The target was a STAS/SEC14 domain-containing protein from Flavobacteriaceae.

Target sequence: MKKTLKLPVGTFYIYNDYLIVEANEGETVTVESNDILVDIADTYYSGKEFVYITNRINSYSVDPAVYSKTSLITNLVGFAVVATNYISLSNAEIEKLFLSKPFESFTELEKAISWAKSIIKQNNTNIKTSDF

Starting minibinder sequence: MTPEERVEEAEKIIDGLTSKDDIIALVAKALMLFQKAVRTKDYETVIKEVYDLAKEVKAGKVKANGIKLKNDEKGKELSKKQLQLLLAEVRAQQ

In silico complex, binder last:
């Protein structure tokens, strides 16, 4: 399923197994912004796992307090950051320490999408193995 | 103080932090300052702000405000190392 939601905080591109978010220039992502992600997880990914991909094409801020709430989203199984600025990539290594989900950074969106697909595929394999 | 001297002093303060709450408070707030550096490109101002923040954290004036870090002793050391690396990277943009 492919759907696009344009919200004040940014644009959300909803795919079957991953969600791509592009926050708008100058926004601050806070604990209140996490409610949007919870709604998407419940509405579009009910009963299935998904990976969150933030494509940082704009300059915006993340309050790391948000990540304690994001960690509680049970069907979120991976978090990817895509950025080309070296400071932004180094910041993502700190952000990783606030989230209790698999977290990786990339310089190319296509590599983040490939990683998201591999996480989903690995989890499906683990589900089959656990039936064993 | 030069930006170089501020970085050196901030690195010493970071090295000396042992309290989980102090480390979380510094790392969380510094992250937002480094994001400001990406947006504004005013690297000298951000270096000063991180240095001032480090001093306030050392003085016990900054709270973690319920922010949680995945913590063990390695996690605390990794966050300190990464913060120092970021500070050096921002200085290198000068």
């Amino acid at each position: 399923m492919k759907k696009t939601l344009k919200l004040p905080v940014g644009t959300f591109y909803i795919y079957n197994d991953y969600l791509i978010v592009e926050a708008n220039e100058g926004e601050t992502v806070t604990v209140e912004s996490n409610d949007i992600l919870v709604d998407i997880a419940d509405t579009y990914y009910s009963g299935k796992e998904f990976v969150y991909i933030t494509n940082r094409i704009n300059s915006y801020s993340v309050d790391p307090a948000v990540y304690s709430k994001t960690s509680l989203i049970t069907n979120l199984v991976g978090f990817a950051v895509v950025a080309t600025n070296y400071i932004s990539l180094s910041n993502a290594e700190i952000e990783k320490l606030f989230l209790s989900k698999p977290f990786e950074s990339f310089t190319e969106l296509e590599k983040a999408i490939s990683w998201a697909k591999s996480i989903i595929k690995q989890n499906n394999t683990n589900i089959k193995t656990s039936d064993f | 103080m030069t930006p170089e001297e501020r970085v050196e002093e901030a690195e010493k303060i970071i090295d000396g932090l042992t309290s989980k709450d102090d480390i979380i408070a510094l790392v969380a707030k510094a992250l937002m300052l480094f994001q400001k550096a990406v947006r504004t490109k005013d690297y000298e101002t951000v270096i000063k702000e991180v240095y001032d923040l480090a001093k306030e954290v050392k003085a016990g004036k900054v709270k973690a405000n319920g922010i949680k870090l995945k913590n063990d002793e390695k996690g605390k050391e990794l966050s300190k190392k990464q913060l120092q690396l970021l500070l050096a990277e921002v200085r290198a943009q000068q």

None of these binders was made or assayed; all structures and outcomes were computed.

## Mutant 1: positions 28 and 35

With Ala28 to Met and Gln35 to Lys, both in helix 2, the binder's predicted grip loosened sharply. Gln35 had rested against target Ser61 and hydrogen-bonded to the backbone of target Val62. Lys35 bonded to target Ser88 instead and brought its positive charge close to target Arg56, a plausible penalty. Met28 pressed on target Pro64 and Phe98, which alanine had only grazed. Either substitution could have done the damage, and the starting design remained the current lead.

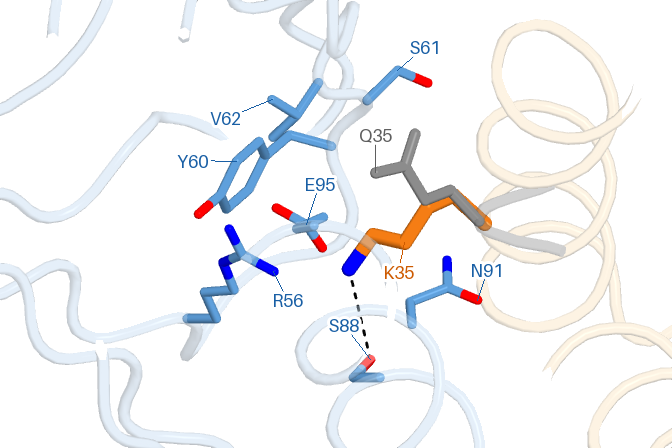
Gln35 to Lys, with the old side chain gray, the new one orange, and target residues including Arg56, Val62 and Ser88 blue. These views use one predicted model apiece and draw its polar contacts as dashes; the text counts only contacts that most of the models share.

## Mutant 2: positions 32 and 34

Grafting Met32 to Leu and Phe34 to Leu onto the current lead weakened its modelled hold. In helix 2, Leu32 kept methionine's contacts with target Asp63 and Pro64. Phe34 had brushed target Ile87 and Asn91, while the smaller leucine reached only Ile87. Binder Gln82 also lost its hydrogen bond to the backbone of target Ser90. These modest changes offered no clear explanation, and neither substitution was kept.

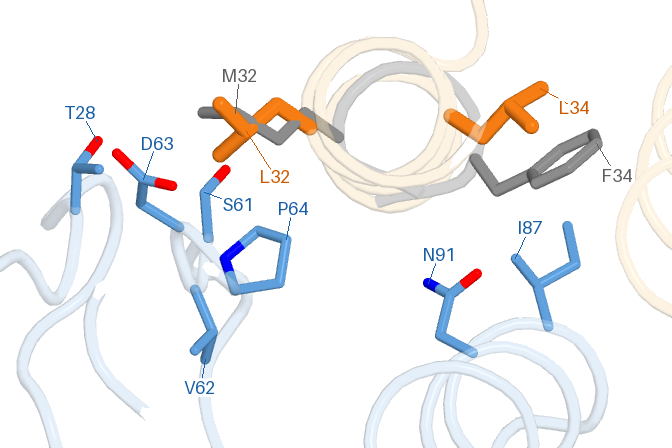
Met32 to Leu and Phe34 to Leu, with target Asp63, Pro64, Ile87 and Asn91.

## Mutant 3: position 4

Predicted affinity after Glu4 to Lys was essentially unchanged. This helix 1 position made no lasting contact with the target as either residue, which probably explained why reversing its charge mattered so little. The current lead kept Glu4.

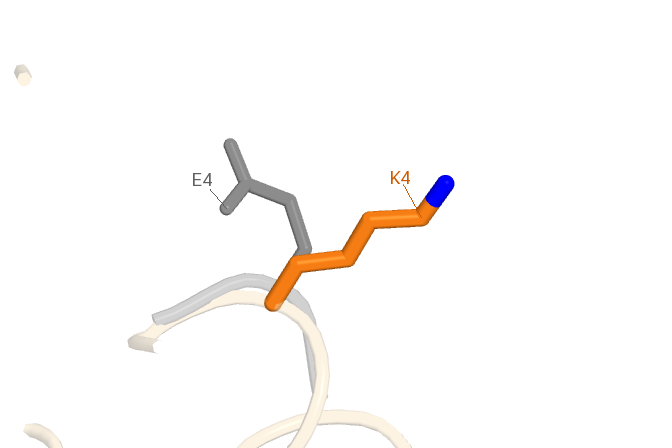
Glu4 to Lys, with no target residue near enough to draw.

## Mutant 4: positions 78 and 82

With Leu78 to Val and Gln82 to Lys in helix 4, the mutant roughly matched the current lead in predicted binding. Val78 settled against target Leu97, which leucine had scarcely reached. Lys82 stayed against target Glu93 and Ile94, trading glutamine's hydrogen bond to the target Ser90 backbone for a salt bridge with Glu93. The gains may have offset the loss, and the pair was set aside.

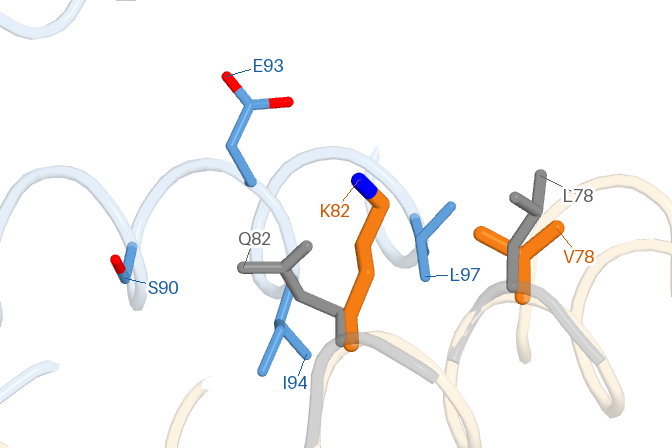
Gln82 to Lys and Leu78 to Val, with target Ser90, Glu93, Ile94 and Leu97.

## Mutant 5: positions 28 and 38

The mutant carrying Ala28 to Ser and Val38 to Glu was expected to bind about as well as the current lead. Serine, still small, leaned on target Phe98. Further along helix 2, Glu38 kept valine's contact with target Asn85 but exchanged the hydrophobic target Ile87 for the polar Ser88, a reasonable neighbor for a carboxylate. Neither substitution was carried forward.

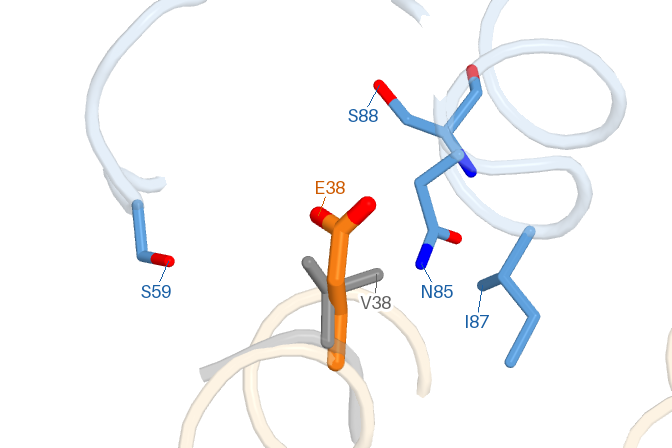
Val38 to Glu, with target Ser59, Asn85, Ile87 and Ser88.

## Mutant 6: positions 67 and 89

With Ile67 to Met and Glu89 to Gln, the computed grip tightened. Ile67, in a binder loop, had lain against target Ala65 and Phe98; the longer, more flexible methionine kept both and also reached target Pro64. In helix 4, Gln89 preserved glutamate's contact with target Tyr86 and its hydrogen bond to target Ser90. Fuller coverage of the nonpolar patch was a plausible cause, though neither substitution was tried alone. This mutant became the current lead.

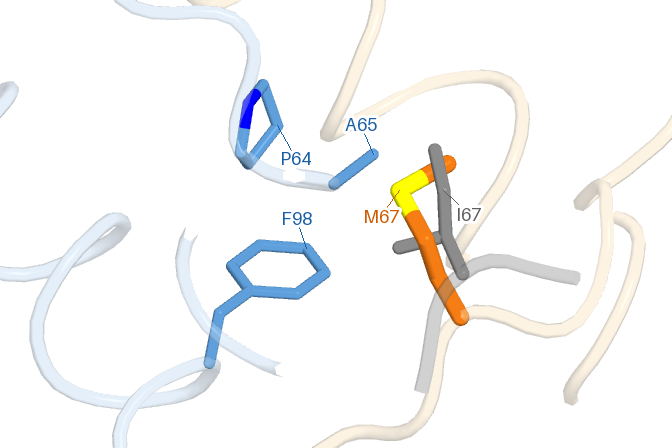
Ile67 to Met, with target Pro64, Ala65 and Phe98.

## Mutant 7: positions 69 and 89

Adding Leu69 to Gln and Gln89 to Trp to the current lead left its predicted grip much the same. In the loop, Gln69 lay against target Leu97 and Phe98 as leucine had. Trp89 gave up the hydrogen bond to target Ser90 and spread over target Tyr86 and Ile87, perhaps an even trade. Binder Gln35 also switched its hydrogen bonding from target Val62 to Ser88 and Asn91. The pair was not adopted.

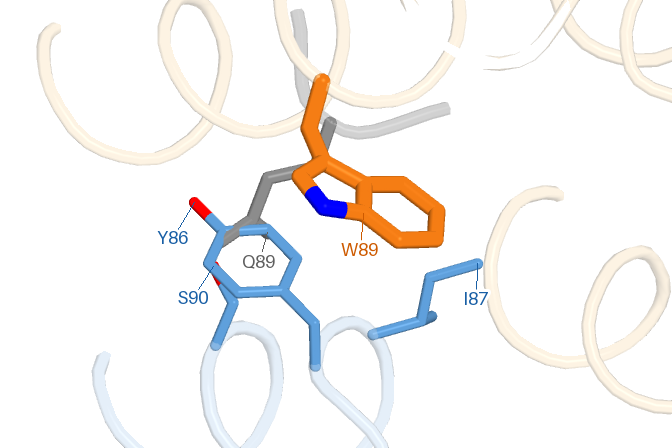
Gln89 to Trp, with target Tyr86, Ile87 and Ser90.

## Mutant 8: positions 28 and 89

Modelled affinity after Ala28 to Met and Gln89 to Asp was reduced. Met28 extended over target Pro64, Ala65 and Phe98, but binder Met67 lost target Pro64, and binder Val27 and Leu31 lost target Ile94 and Glu95, respectively. This suggested that bulk at position 28 displaced its neighbors. The shorter Asp89 still touched target Tyr86 but no longer bonded to target Ser90, which may have added to the cost. Both were dropped.

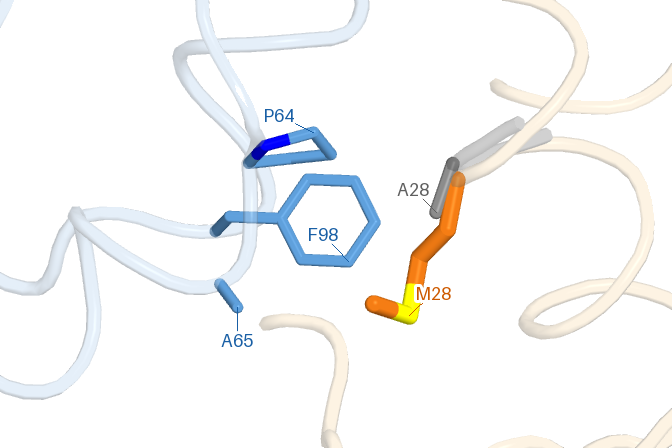
Ala28 to Met, with target Pro64, Ala65 and Phe98.

## Mutant 9: positions 67 and 70

The mutant with Met67 to Phe and Lys70 to Val, both in the loop, was predicted to bind on a par with the current lead. Phe67 held target Pro64 and Ala65 but lost Phe98. Val70 retained lysine's contact and main-chain hydrogen bond with target Leu97. Such a bond needs no particular side chain, which may have explained the tolerance. The current lead stood.

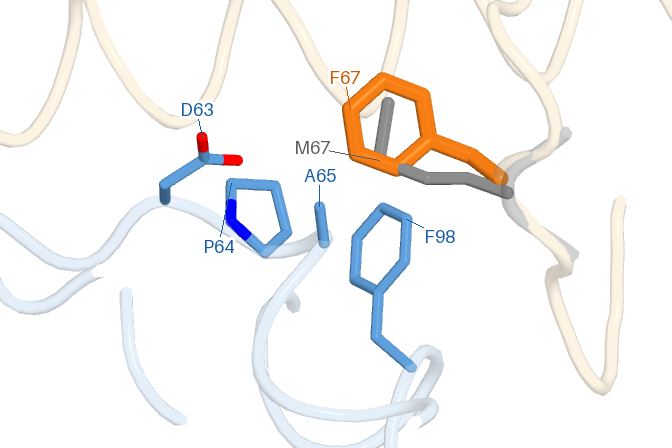
Met67 to Phe, with target Asp63, Pro64, Ala65 and Phe98.

## Mutant 10: positions 35 and 86

Against a mutant with Gln35 to Asn and Leu86 to Glu, the current lead was the better predicted binder. Asn35, a methylene shorter, bonded to target Asn91 in place of the Val62 backbone. In helix 4, Leu86 had nestled among target Ile87, Ser90, Asn91 and Ile94; glutamate bonded to the Asn91 backbone but abandoned both isoleucines. A charge probably suited that partly hydrophobic surface poorly, though the two effects could not be separated. Neither was kept.

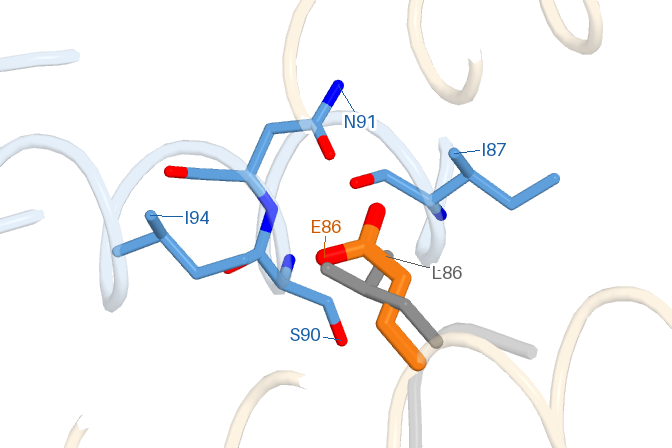
Leu86 to Glu, with target Ile87, Ser90, Asn91 and Ile94.

## Mutant 11: positions 35 and 93

With Gln35 to Leu and Gln93 to Leu, the binder's modelled grip loosened. Leu35 touched target Ser61, Val62, Ser88 and Asn91, but its side chain could not hydrogen-bond to the Val62 backbone. Near the end of helix 4, binder Leu93 likewise gave up a hydrogen bond to target Tyr86 and shifted onto target Ile87. Extra nonpolar contact apparently failed to repay the lost bonds, and the pair was discarded.

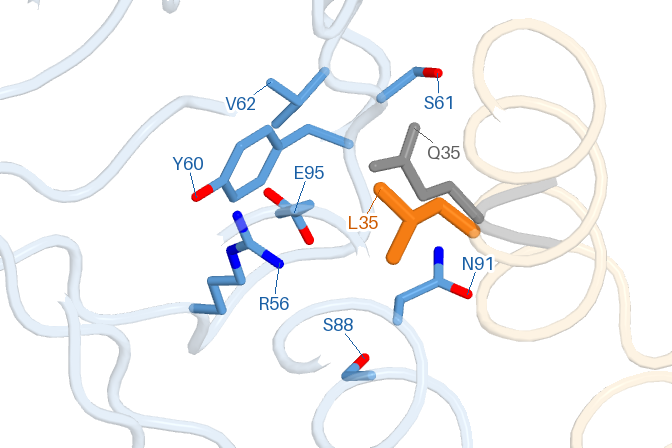
Gln35 to Leu, with target Ser61, Val62, Ser88 and Asn91.

## Mutant 12: position 36

Grafting Lys36 to Glu onto the current lead improved its predicted grip. Lys36, in helix 2, had made no stable target contact, and glutamate only skimmed target Ser61. Elsewhere, binder Tyr43 gained target Ile87, while binder Val27, Val38 and Gln82 lost interactions. The contacts did not explain the gain; a longer-range effect of the reversed charge was one possibility. Glu36 joined Met67 and Gln89 in the current lead.

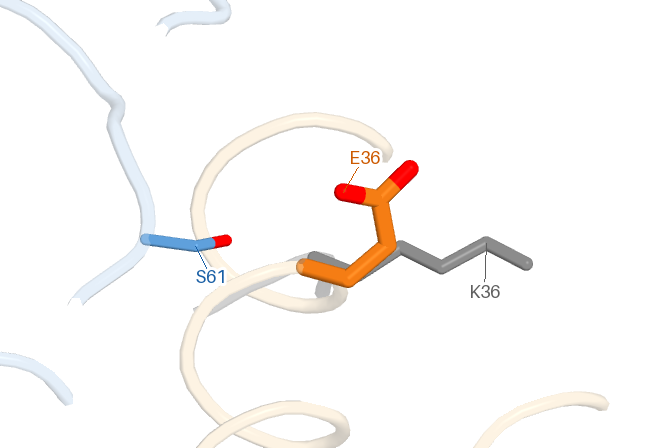
Lys36 to Glu, with target Ser61.

## Mutant 13: position 71

Computed affinity after Asn71 to Asp was about the same. Neither side chain at this loop position engaged the target consistently, so the added charge presumably had little to act on. Binder Leu86 lost touch with target Asn91 at no evident cost. The current lead kept Asn71.

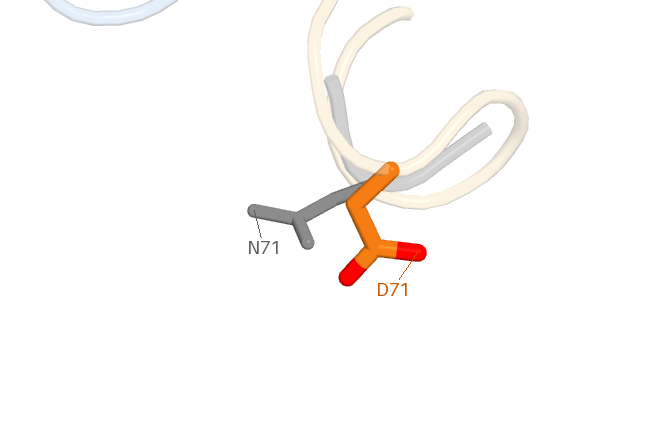
Asn71 to Asp, with no target residue close enough to show.

## Mutant 14: positions 82 and 89

With Gln82 to Asn and Gln89 to Glu, the mutant outperformed the current lead in predicted binding. Gln82 had been resting against target Glu93 and Ile94, whereas the shorter asparagine hydrogen-bonded to target Ser90 and Asn91. Glu89, a return to the starting residue, bonded to target Tyr86 rather than Ser90. Binder Lys70 also gained hydrogen bonds to the backbone of target Lys96 and Leu99. This richer polar network may have driven the improvement, and both substitutions entered the current lead.

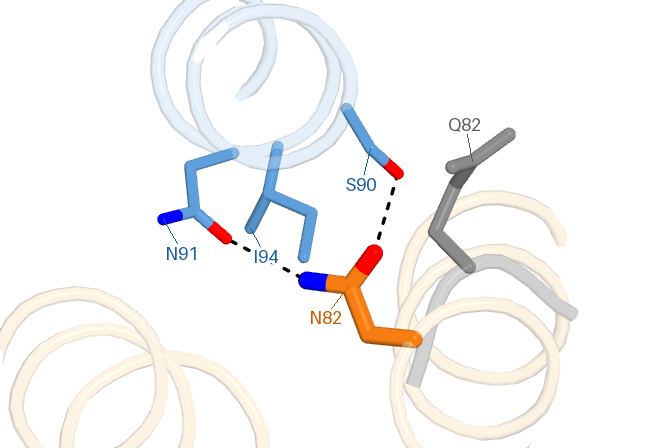
Gln82 to Asn, with the old binder laid onto the new pose beside target Ser90, Asn91 and Ile94.

## Mutant 15: positions 28 and 34

The mutant combining Ala28 to Arg and Phe34 to Leu was expected to bind far less tightly than the current lead. Arg28 formed a salt bridge with target Asp63 and touched Pro64, but gave up alanine's contact with target Phe98. Leu34 lost the ring's contact with target Ile94 and only grazed Ile87 and Asn91. The salt bridge seemed unable to make up for disturbed hydrophobic packing. Both substitutions were rejected.

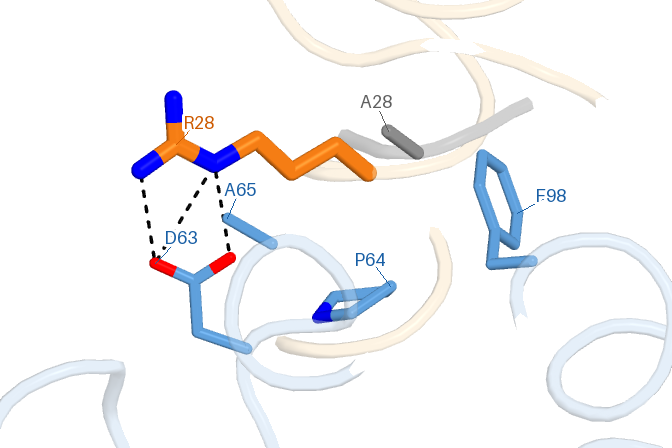
Ala28 to Arg, with target Asp63, Pro64, Ala65 and Phe98.

## Mutant 16: positions 27 and 34

With Val27 to Met and Phe34 to Ile in helix 2, the predicted grip slackened. Met27 sat against target Phe98 as valine had. Ile34 met target Asn91 instead of Ile94, and binder Leu86 lost target Ile87. Every mutant replacing Phe34 had fared worse, suggesting that the aromatic ring mattered, although each carried a second substitution. The current lead was retained.

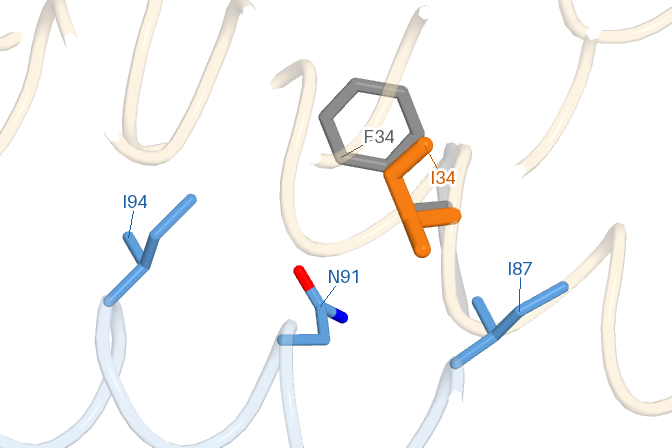
Phe34 to Ile, with target Ile87, Asn91 and Ile94.

## Mutant 17: positions 43 and 71

Introducing Tyr43 to Phe and Asn71 to Asp greatly loosened the current lead's modelled grip. Phe43, in helix 3, still touched target Ile87. Asp71 lost asparagine's faint contact with target Leu97, binder Lys70 lost its bonds to target Lys96 and Leu99, and binder Phe34 left target Ile94. Asp71 alone had been neutral, which cast suspicion on the missing tyrosine hydroxyl. However, that earlier lead lacked these Lys70 bonds, so the cause remained uncertain. Neither was kept.

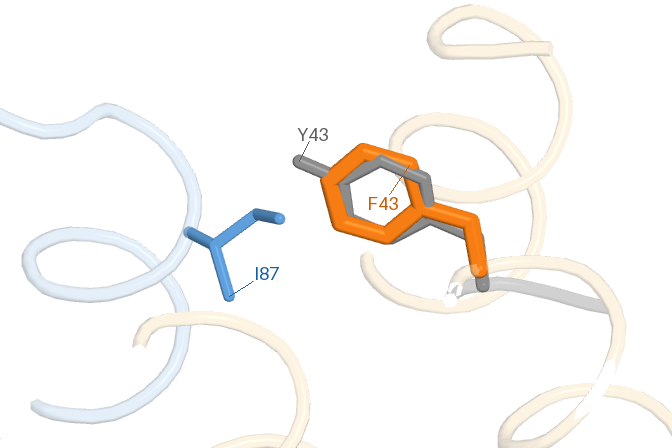
Tyr43 to Phe, with target Ile87.

## Mutant 18: position 79

Predicted affinity after Ser79 to Thr was effectively unchanged. Both small hydroxyl side chains made only glancing contact with target Ile94 from helix 4. A new salt bridge between binder Lys81 and target Glu93 brought no clear benefit, and the current lead kept Ser79.

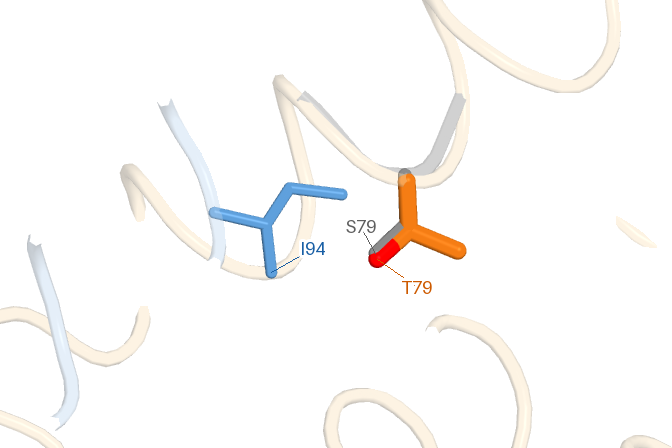
Ser79 to Thr, with target Ile94.

## Overall best design

Mutant 14 was the best design, with far better predicted binding than the start and a confidently modelled interface. It carried Lys36 to Glu, Ile67 to Met and Gln82 to Asn, with position 89 back at glutamate.

Final sequence: MTPEERVEEAEKIIDGLTSKDDIIALVAKALMLFQEAVRTKDYETVIKEVYDLAKEVKAGKVKANGMKLKNDEKGKELSKKNLQLLLAEVRAQQ

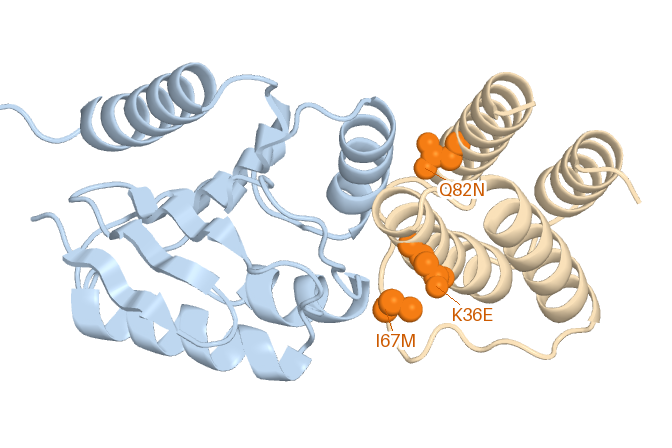
The whole final complex, with the target pale blue, the binder pale orange, and side chains that differ from the start as orange spheres.

## What the predictions favored

The predictions favored hydrophobic cover for two target surfaces. Binder Val27, Ala28, Leu31, Met32, Met67 and Leu69 covered the patch around target Pro64, Ala65, Leu97 and Phe98, while binder Phe34, Tyr43 and Leu86 met target Ile87 and Ile94. Hydrogen bonds framed this packing: binder Gln35 to the target Val62 backbone, binder Lys70 to the backbone around target Leu97, binder Asn82 to target Ser90 and Asn91, and binder Glu89 to target Tyr86. Glutamate at binder position 36 was the only gain traced to a single substitution.

The cautions came from paired substitutions and were therefore tentative. On the binder, the predictions favored keeping position 28 small, phenylalanine at 34, glutamine at 35, tyrosine at 43 and leucine at 86. They argued against long side chains at 28, smaller aliphatic ones at 34, anything at 35 that could not bond as glutamine did, and a negative charge at 86.